# Designing a nanobody against an HTH cro/C1-type protein

The target is a bacterial HTH cro/C1-type domain-containing protein: MAYTLNMTPTALKTWRKRNSYSQGRLAKILGVIPLTVSRWERGVRVIPSFLHLALRCLELEGGELKARVRKRKRR

The starting nanobody, numbered sequentially along its chain, is: QVQLVESGGGLVQAGGSLRLSCAASGRTSSIAIVGWFRQAPGKEREIVGAIVWKGTDTYYADSVRGRVTISRDYAQNTVYLQMNSLKPEDTAVYYCAAYSVGRLRLGNFNKSPQYWGQGTQVTVSS

All structures and binding outcomes here are computed, and none has been measured.

## 1. G102→K + G107→L

In the binder's CDR3, the G102 backbone hydrogen-bonds to target E61, while G107 only grazes target L30 and G31. Is this mutant predicted to be beneficial, detrimental or neutral?

Neutral, so the starting design remains the parent. L107 rests against target L30, but K102 makes no lasting contact. The added hydrophobic contact may offset the lost hydrogen bond.

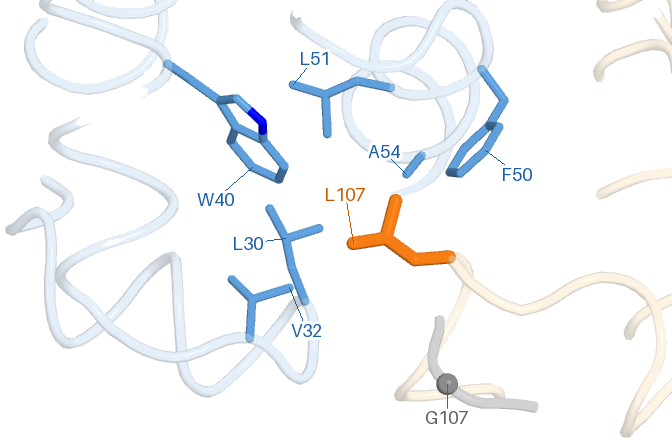
G107→L near target L30, W40 and F50, with the old side chain gray, the new one orange and target residues blue. Here and below, any dashes link polar atoms that lie close in one sampled model; the discussion ignores those that don't recur across predictions.

## 2. S100→T + V101→L

In CDR3, S100 has no lasting target contact, and V101 skims target E61 and E64. Does predicted binding drop?

No, it climbs, and this mutant becomes the parent. L101 lies against target L58 and E61, while T100 stays uninvolved. Binder V52 gains target C57 as binder L104 loses it, and binder K54 forms a salt bridge with target E61. Leucine's longer reach is a plausible cause, though the changes are not tested separately.

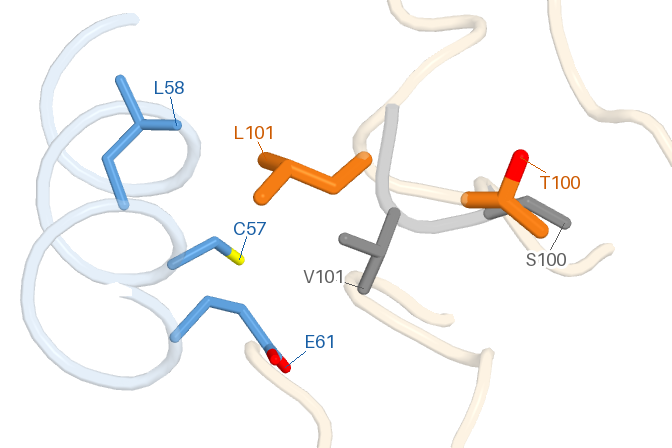
S100→T + V101→L with target C57, L58 and E61.

## 3. D57→G + L104→I

D57 in CDR2 lies against target R56 and forms a salt bridge with it, while L104 in CDR3 contacts target A54. Suppose someone expects this mutant to bind better than the parent. Do you agree?

Disagree; it is predicted to bind worse, and the parent stays. Both new residues only brush the target. Binder A50 gains target F50, but the binder's K54 salt bridge and L106 backbone hydrogen bond disappear. Losing the charge pairs probably contributes.

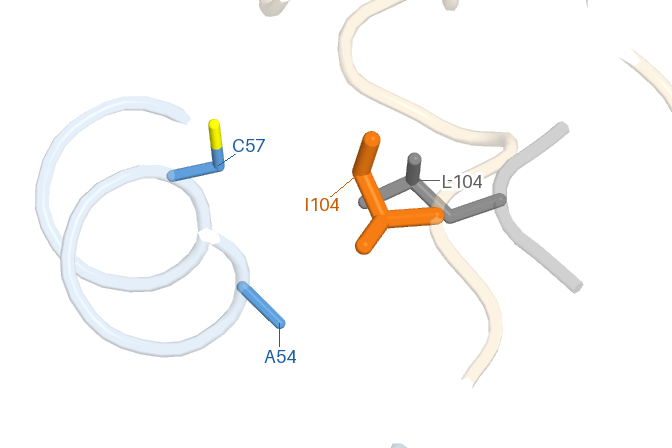
L104→I with target A54 and C57.

## 4. L101→K + L106→F

Both positions are in CDR3. L101 touches target L58 and E61. L106 nestles against target L30, F50 and L51, with a backbone-to-backbone hydrogen bond to L30. Do the changes improve predicted recognition?

No, it worsens, so neither is kept. K101 forms a salt bridge with target E64 but leaves L58, and F106 trades target L51 for A54. Binder K54 loses its salt bridge, and binder V52 loses target R56. The new charge pair apparently cannot repay these losses.

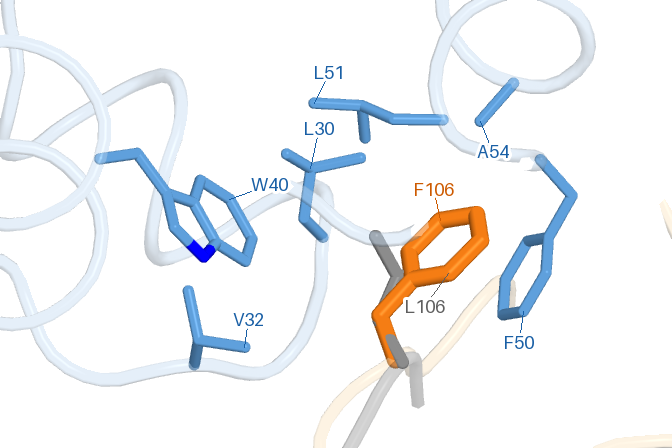
L106→F with target L30, F50, L51 and A54.

## 5. A32→L + L106→F

A32 in CDR1 lightly touches target C57, and L106 sits among target L30, F50 and L51. Does this mutant give the target a stronger predicted partner?

No, a weaker one, and the parent stands. The binder shifts, leaving F106 just grazing target I29 and L32 skimming target C57 and E61. Binder F109 gains target A54, but binder L101 and L104 lose hydrophobic contacts. The two bulkier side chains may not fit the original arrangement together.

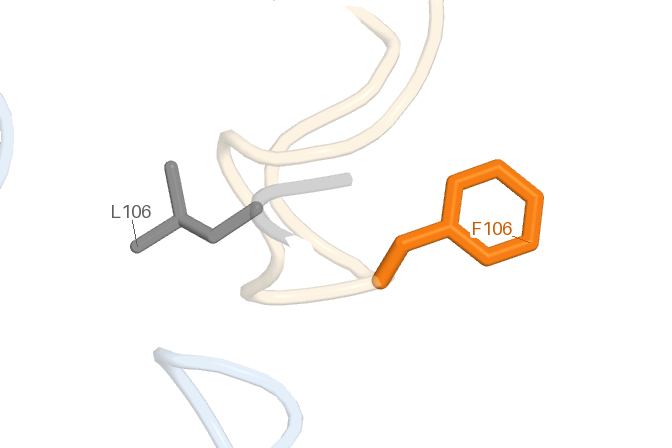
L106→F, with no target residue near enough to draw.

## 6. D57→V + Y59→L

In CDR2, D57 pairs with target R56, and Y59 spreads over target S49, F50 and L53. Would these changes make the binder better?

Probably not; it looks worse in the prediction and is set aside. The mutant cannot be placed reliably, so its contacts are unknown. Valine cannot form the salt bridge and leucine lacks tyrosine's broad ring, and either could matter.

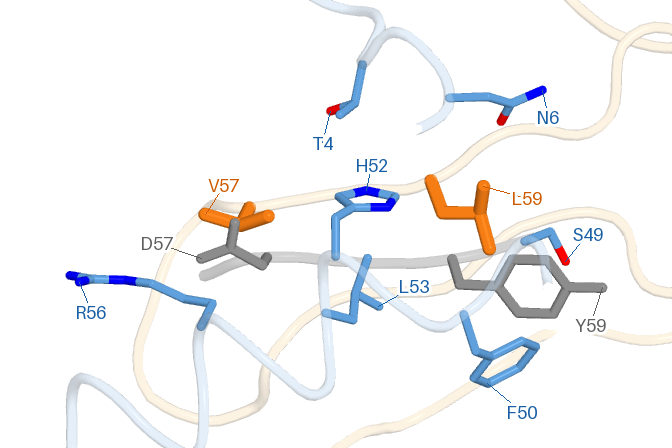
D57→V + Y59→L with target S49, F50, L53 and R56.

## 7. L101→I + R105→V

In CDR3, L101 meets target L58 and E61, while R105 brushes target L30 and G31. Would you call the predicted effect beneficial, detrimental or neutral?

Detrimental, and the parent is retained. The binding arrangement is too uncertain for contacts to explain this. Both new residues branch close to the backbone, which might hinder the loop's shape.

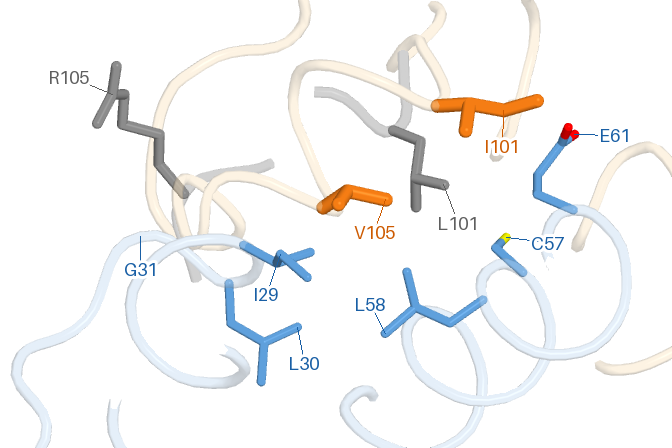
L101→I + R105→V with target L30, G31, L58 and E61.

## 8. G55→R + L104→W

G55 in CDR2 grazes target L60, and L104 in CDR3 rests on target A54. Is binding expected to fall?

Yes, predicted binding falls steeply, and both changes are discarded. No dependable placement emerges. Both replacements are much larger, so crowding against the target's helix is possible, though neither can be blamed alone.

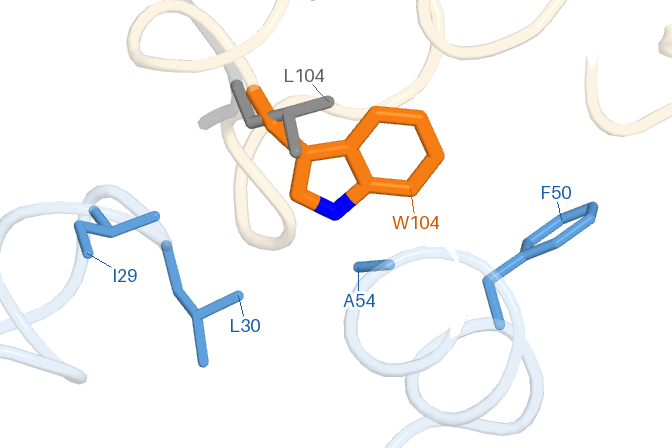
L104→W with target I29, L30, F50 and A54.

## 9. I33→L + L106→S

I33 in CDR1 contacts target L53 and C57, and L106 in CDR3 contacts target L30, F50 and L51. Take the claim that this mutant outperforms the parent. Do you agree?

Disagree; modelled binding is worse, so the parent stays. The model finds no convincing way to dock it. Small, polar serine seems a poor match for this hydrophobic patch, although reshaping binder position 33 may also cost something.

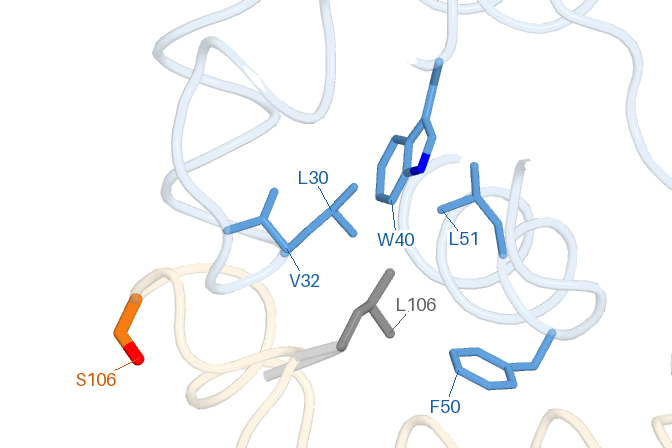
L106→S with target L30, W40, F50 and L51.

## 10. D57→E + L106→F

D57 holds the salt bridge to target R56, and L106 both touches and hydrogen-bonds to target L30. Is the mutant predicted to recognize the target better?

No, predicted recognition worsens, and the parent is unchanged. E57 lies against target H52 and L53 with no salt bridge, so keeping the charge does not preserve the pairing. F106 touches target L30, A54 and C57 but loses F50, L51 and the hydrogen bond. All three mutants with F106 fare worse, which suggests the ring fits poorly, though it never appears alone.

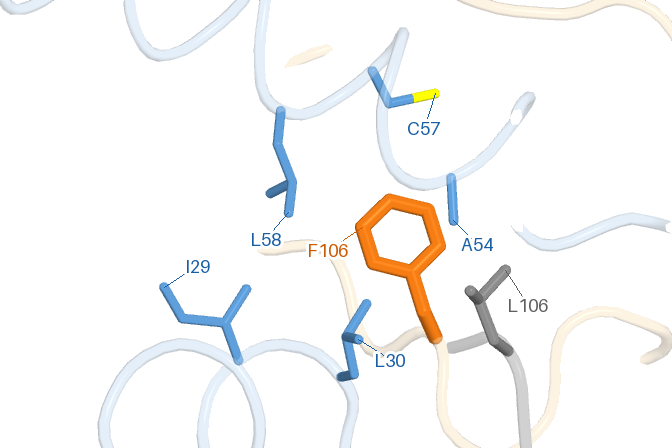
L106→F with target L30, A54 and C57.

## 11. L101→P + L106→V

L101 reaches target L58 and E61, while L106 reaches target L30, F50 and L51. Should the target find a stronger partner in this mutant?

No, a weaker one by prediction, so it is dropped. P101 loses target L58, and V106 loses target L51 while keeping its backbone hydrogen bond. Binder G102 and L104 gain contacts, but binder K54 loses its salt bridge, and binder V52 and D57 lose some packing. Proline may disturb CDR3 here, with effects reaching CDR2.

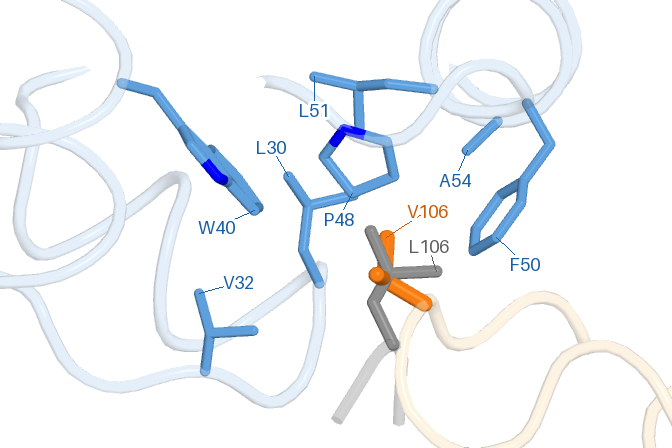
L106→V with target L30, F50 and L51.

## 12. R105→P + L106→V

R105 only skims target L30 and G31, beside the contacts L106 makes with target L30, F50 and L51. Would this pair improve the binder?

Probably, yes; the predicted gain is large, and this mutant becomes the parent. P105 settles against target F50, and V106 against target L30 and W40, without the backbone hydrogen bond. Binder L104 regains target C57, while binder L101 loses target L58. V106 also appears in the weaker mutant 11, so its value probably depends on context. Proline at 105 may stiffen the loop in a shape that suits valine.

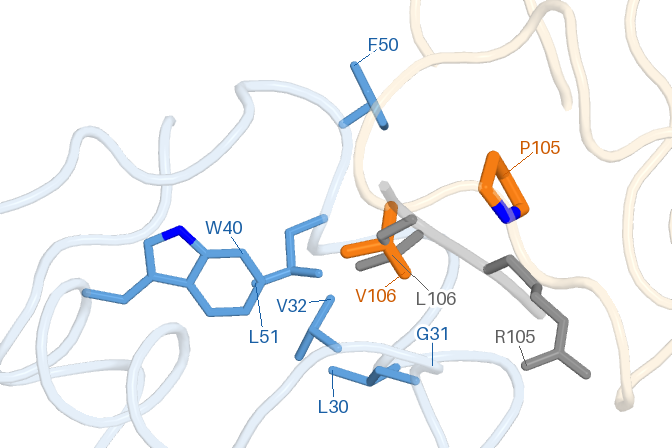
R105→P + L106→V with target L30, W40 and F50.

## 13. K54→R + D57→Y

In CDR2, K54 forms a salt bridge with target E61, and D57 forms one with target R56. Is the predicted effect beneficial, detrimental or neutral?

Strongly detrimental, and mutant 12 remains the parent. R54 pairs with target E61 and E64, while Y57 touches target R56 with no charge to offer. Binder V52 loses target R56, and binder T58 loses its backbone hydrogen bond to target H52. Every replacement of D57 belongs to a weaker mutant, which suggests its salt bridge matters.

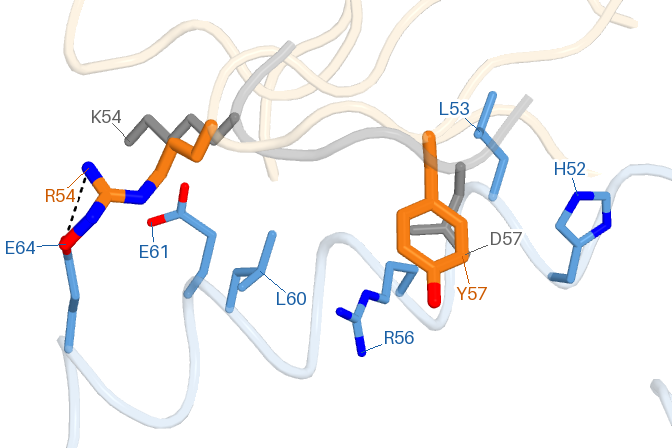
K54→R + D57→Y with target H52, R56, E61 and E64.

## 14. L104→G + F109→L

In CDR3, L104 covers target A54 and C57, and F109 covers target F50 and L53. Does computed binding drop?

Yes, sharply, and the parent stays. G104 makes no lasting contact, and L109 touches target F50 and A54. The binder moves, bringing its Y60 to target A2 and its L101 to target C57, but pulling its V106 off target L30 and W40. Shrinking two hydrophobic side chains probably leaves the loop poorly anchored.

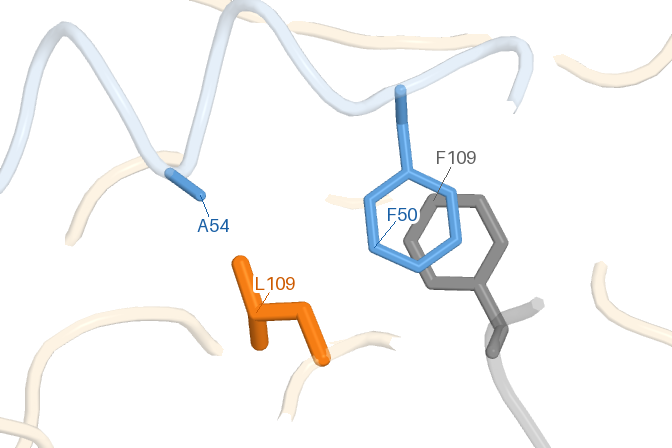
F109→L with target F50 and A54.

## 15. L101→P + V106→L

L101 now rests on target E61, and V106 on target L30 and W40. Suppose this mutant is said to bind better than the parent. Do you agree?

Disagree; it is predicted to bind far worse and is not kept. P101 only grazes target E61, L106 keeps target L30 but misses W40, and binder Y59 loses target S49. Proline at 101 is shared with mutant 11 and may be the problem, but leucine may also fit poorly beside binder P105.

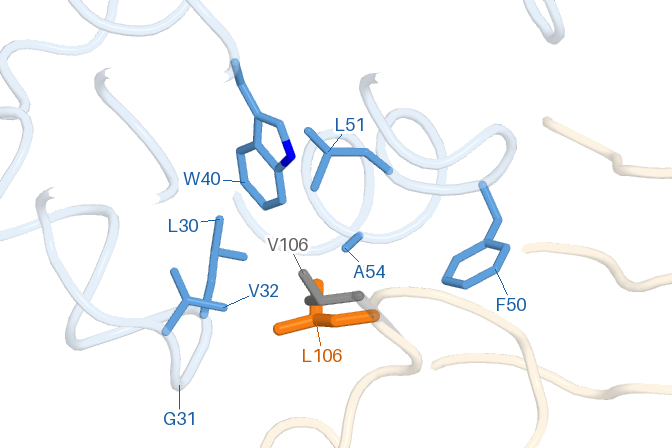
V106→L with target L30, W40 and F50.

## 16. I33→E + Y59→F

I33 in CDR1 lies against target L53 and C57, and Y59 in CDR2 against target S49, F50 and L53. Do the changes improve modelled recognition?

No, it worsens greatly, and the parent holds. The mutant has no trustworthy placement. Putting a charge against hydrophobic residues seems the likelier cause, though losing tyrosine's hydroxyl cannot be ruled out.

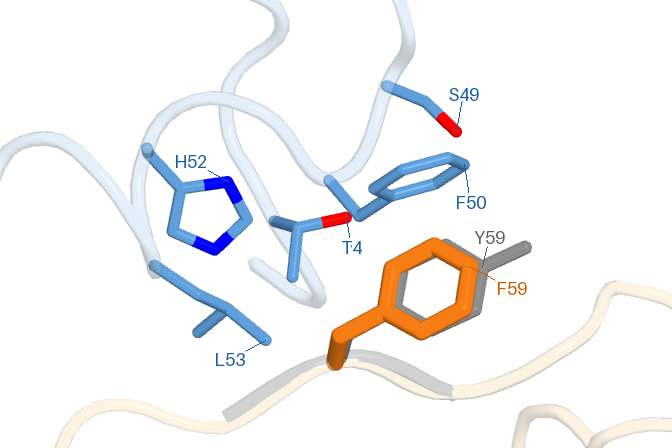
Y59→F with target S49, F50 and L53.

## 17. G107→Y + P113→A

In CDR3, G107 brushes target F50, and P113 has no lasting target contact. Is this mutant expected to be a stronger partner?

Yes, it is predicted to be stronger, and it becomes the parent. Y107 lies against target W40, R45 and P48 and hydrogen-bonds to W40 and R45. Binder A32 and L101 both gain target C57, while A113 stays uninvolved. Tyrosine's ring and hydroxyl seem suited to this partly polar site, although an indirect contribution from A113 is possible.

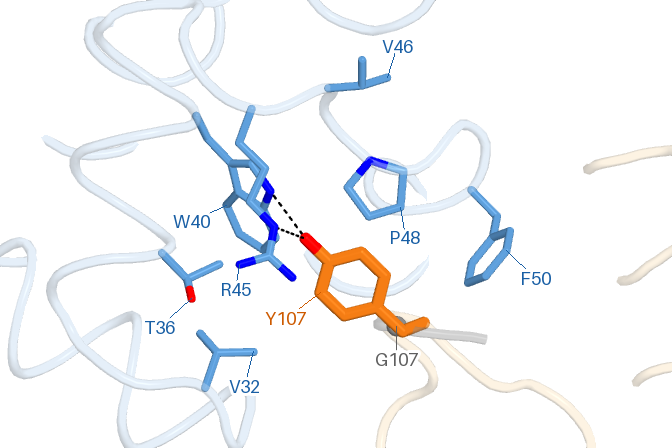
G107→Y with target W40, R45 and P48.

## 18. N110→A + S112→A

Neither of these CDR3 residues keeps a contact with the target. Would replacing them make the binder better?

Probably not; the prediction looks worse, and mutant 17 stays the parent. The alanines make no lasting contact either, so the interface does not explain the result. The polar side chains may help support the loop.

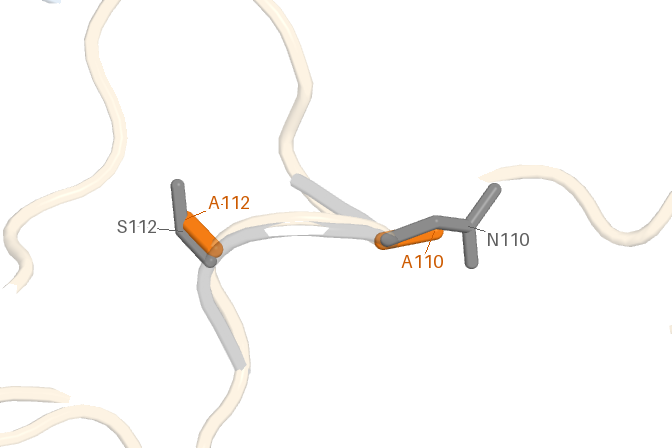
N110→A + S112→A, with no target residue near enough to draw.

## 19. K54→D + L101→D

K54 in CDR2 now pairs with target E64, and L101 in CDR3 contacts target C57 and E61. Is the predicted effect beneficial, detrimental or neutral?

Detrimental by a wide margin, and the parent stays. D101 sits near the like charge of target E61. D54 touches target L60 and pairs with target R56, while binder D57 loses that salt bridge and meets target L53. Binder A32 loses target C57. Repulsion and competition for the arginine are likely causes.

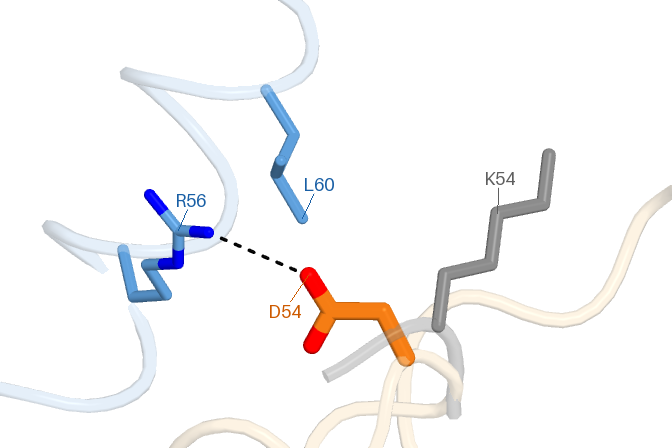
K54→D with target R56 and L60.

## What the target wants

The best design is mutant 17, which carries S100→T + V101→L + R105→P + L106→V + G107→Y + P113→A. It has a confidently modelled interface and is predicted to bind far better than the start.

Its sequence is: QVQLVESGGGLVQAGGSLRLSCAASGRTSSIAIVGWFRQAPGKEREIVGAIVWKGTDTYYADSVRGRVTISRDYAQNTVYLQMNSLKPEDTAVYYCAAYTLGRLPVYNFNKSAQYWGQGTQVTVSS

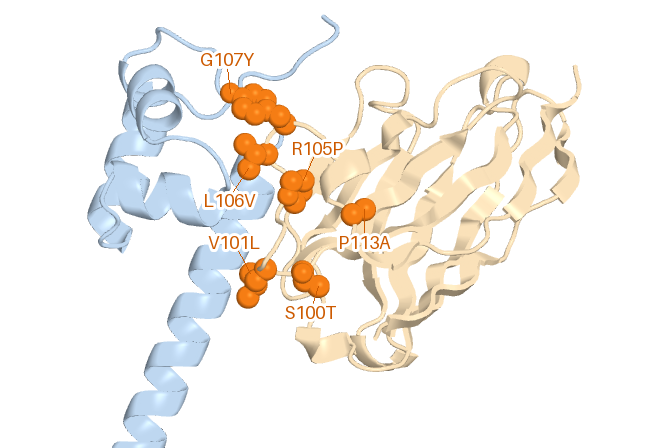
The whole final complex, with the target pale blue, the binder pale orange and side chains that differ from the start as orange spheres.

The predictions favor hydrophobic cover for the target's helical L53, A54, C57 and L58, supplied by binder A32, I33, V52, L101 and L104. Target F50 is met by the aromatic rings of binder Y59 and F109. Nearby, they favor binder P105 together with a compact V106 against target L30, W40 and L51, and a tyrosine at 107 that can both pack and hydrogen-bond at target W40 and R45.

In CDR2, the favored pattern is aspartate at 57 for target R56, lysine at 54 for target E61 or E64, and the T58 backbone hydrogen bond to target H52.

Since all changes come in pairs, the cautions are inferences. The predictions disfavor charge at binder 33, charge or proline at 101, glycine or tryptophan at 104, phenylalanine or serine at 106, and replacing D57. They also favor keeping binder N110 and S112, even though neither holds on to the target.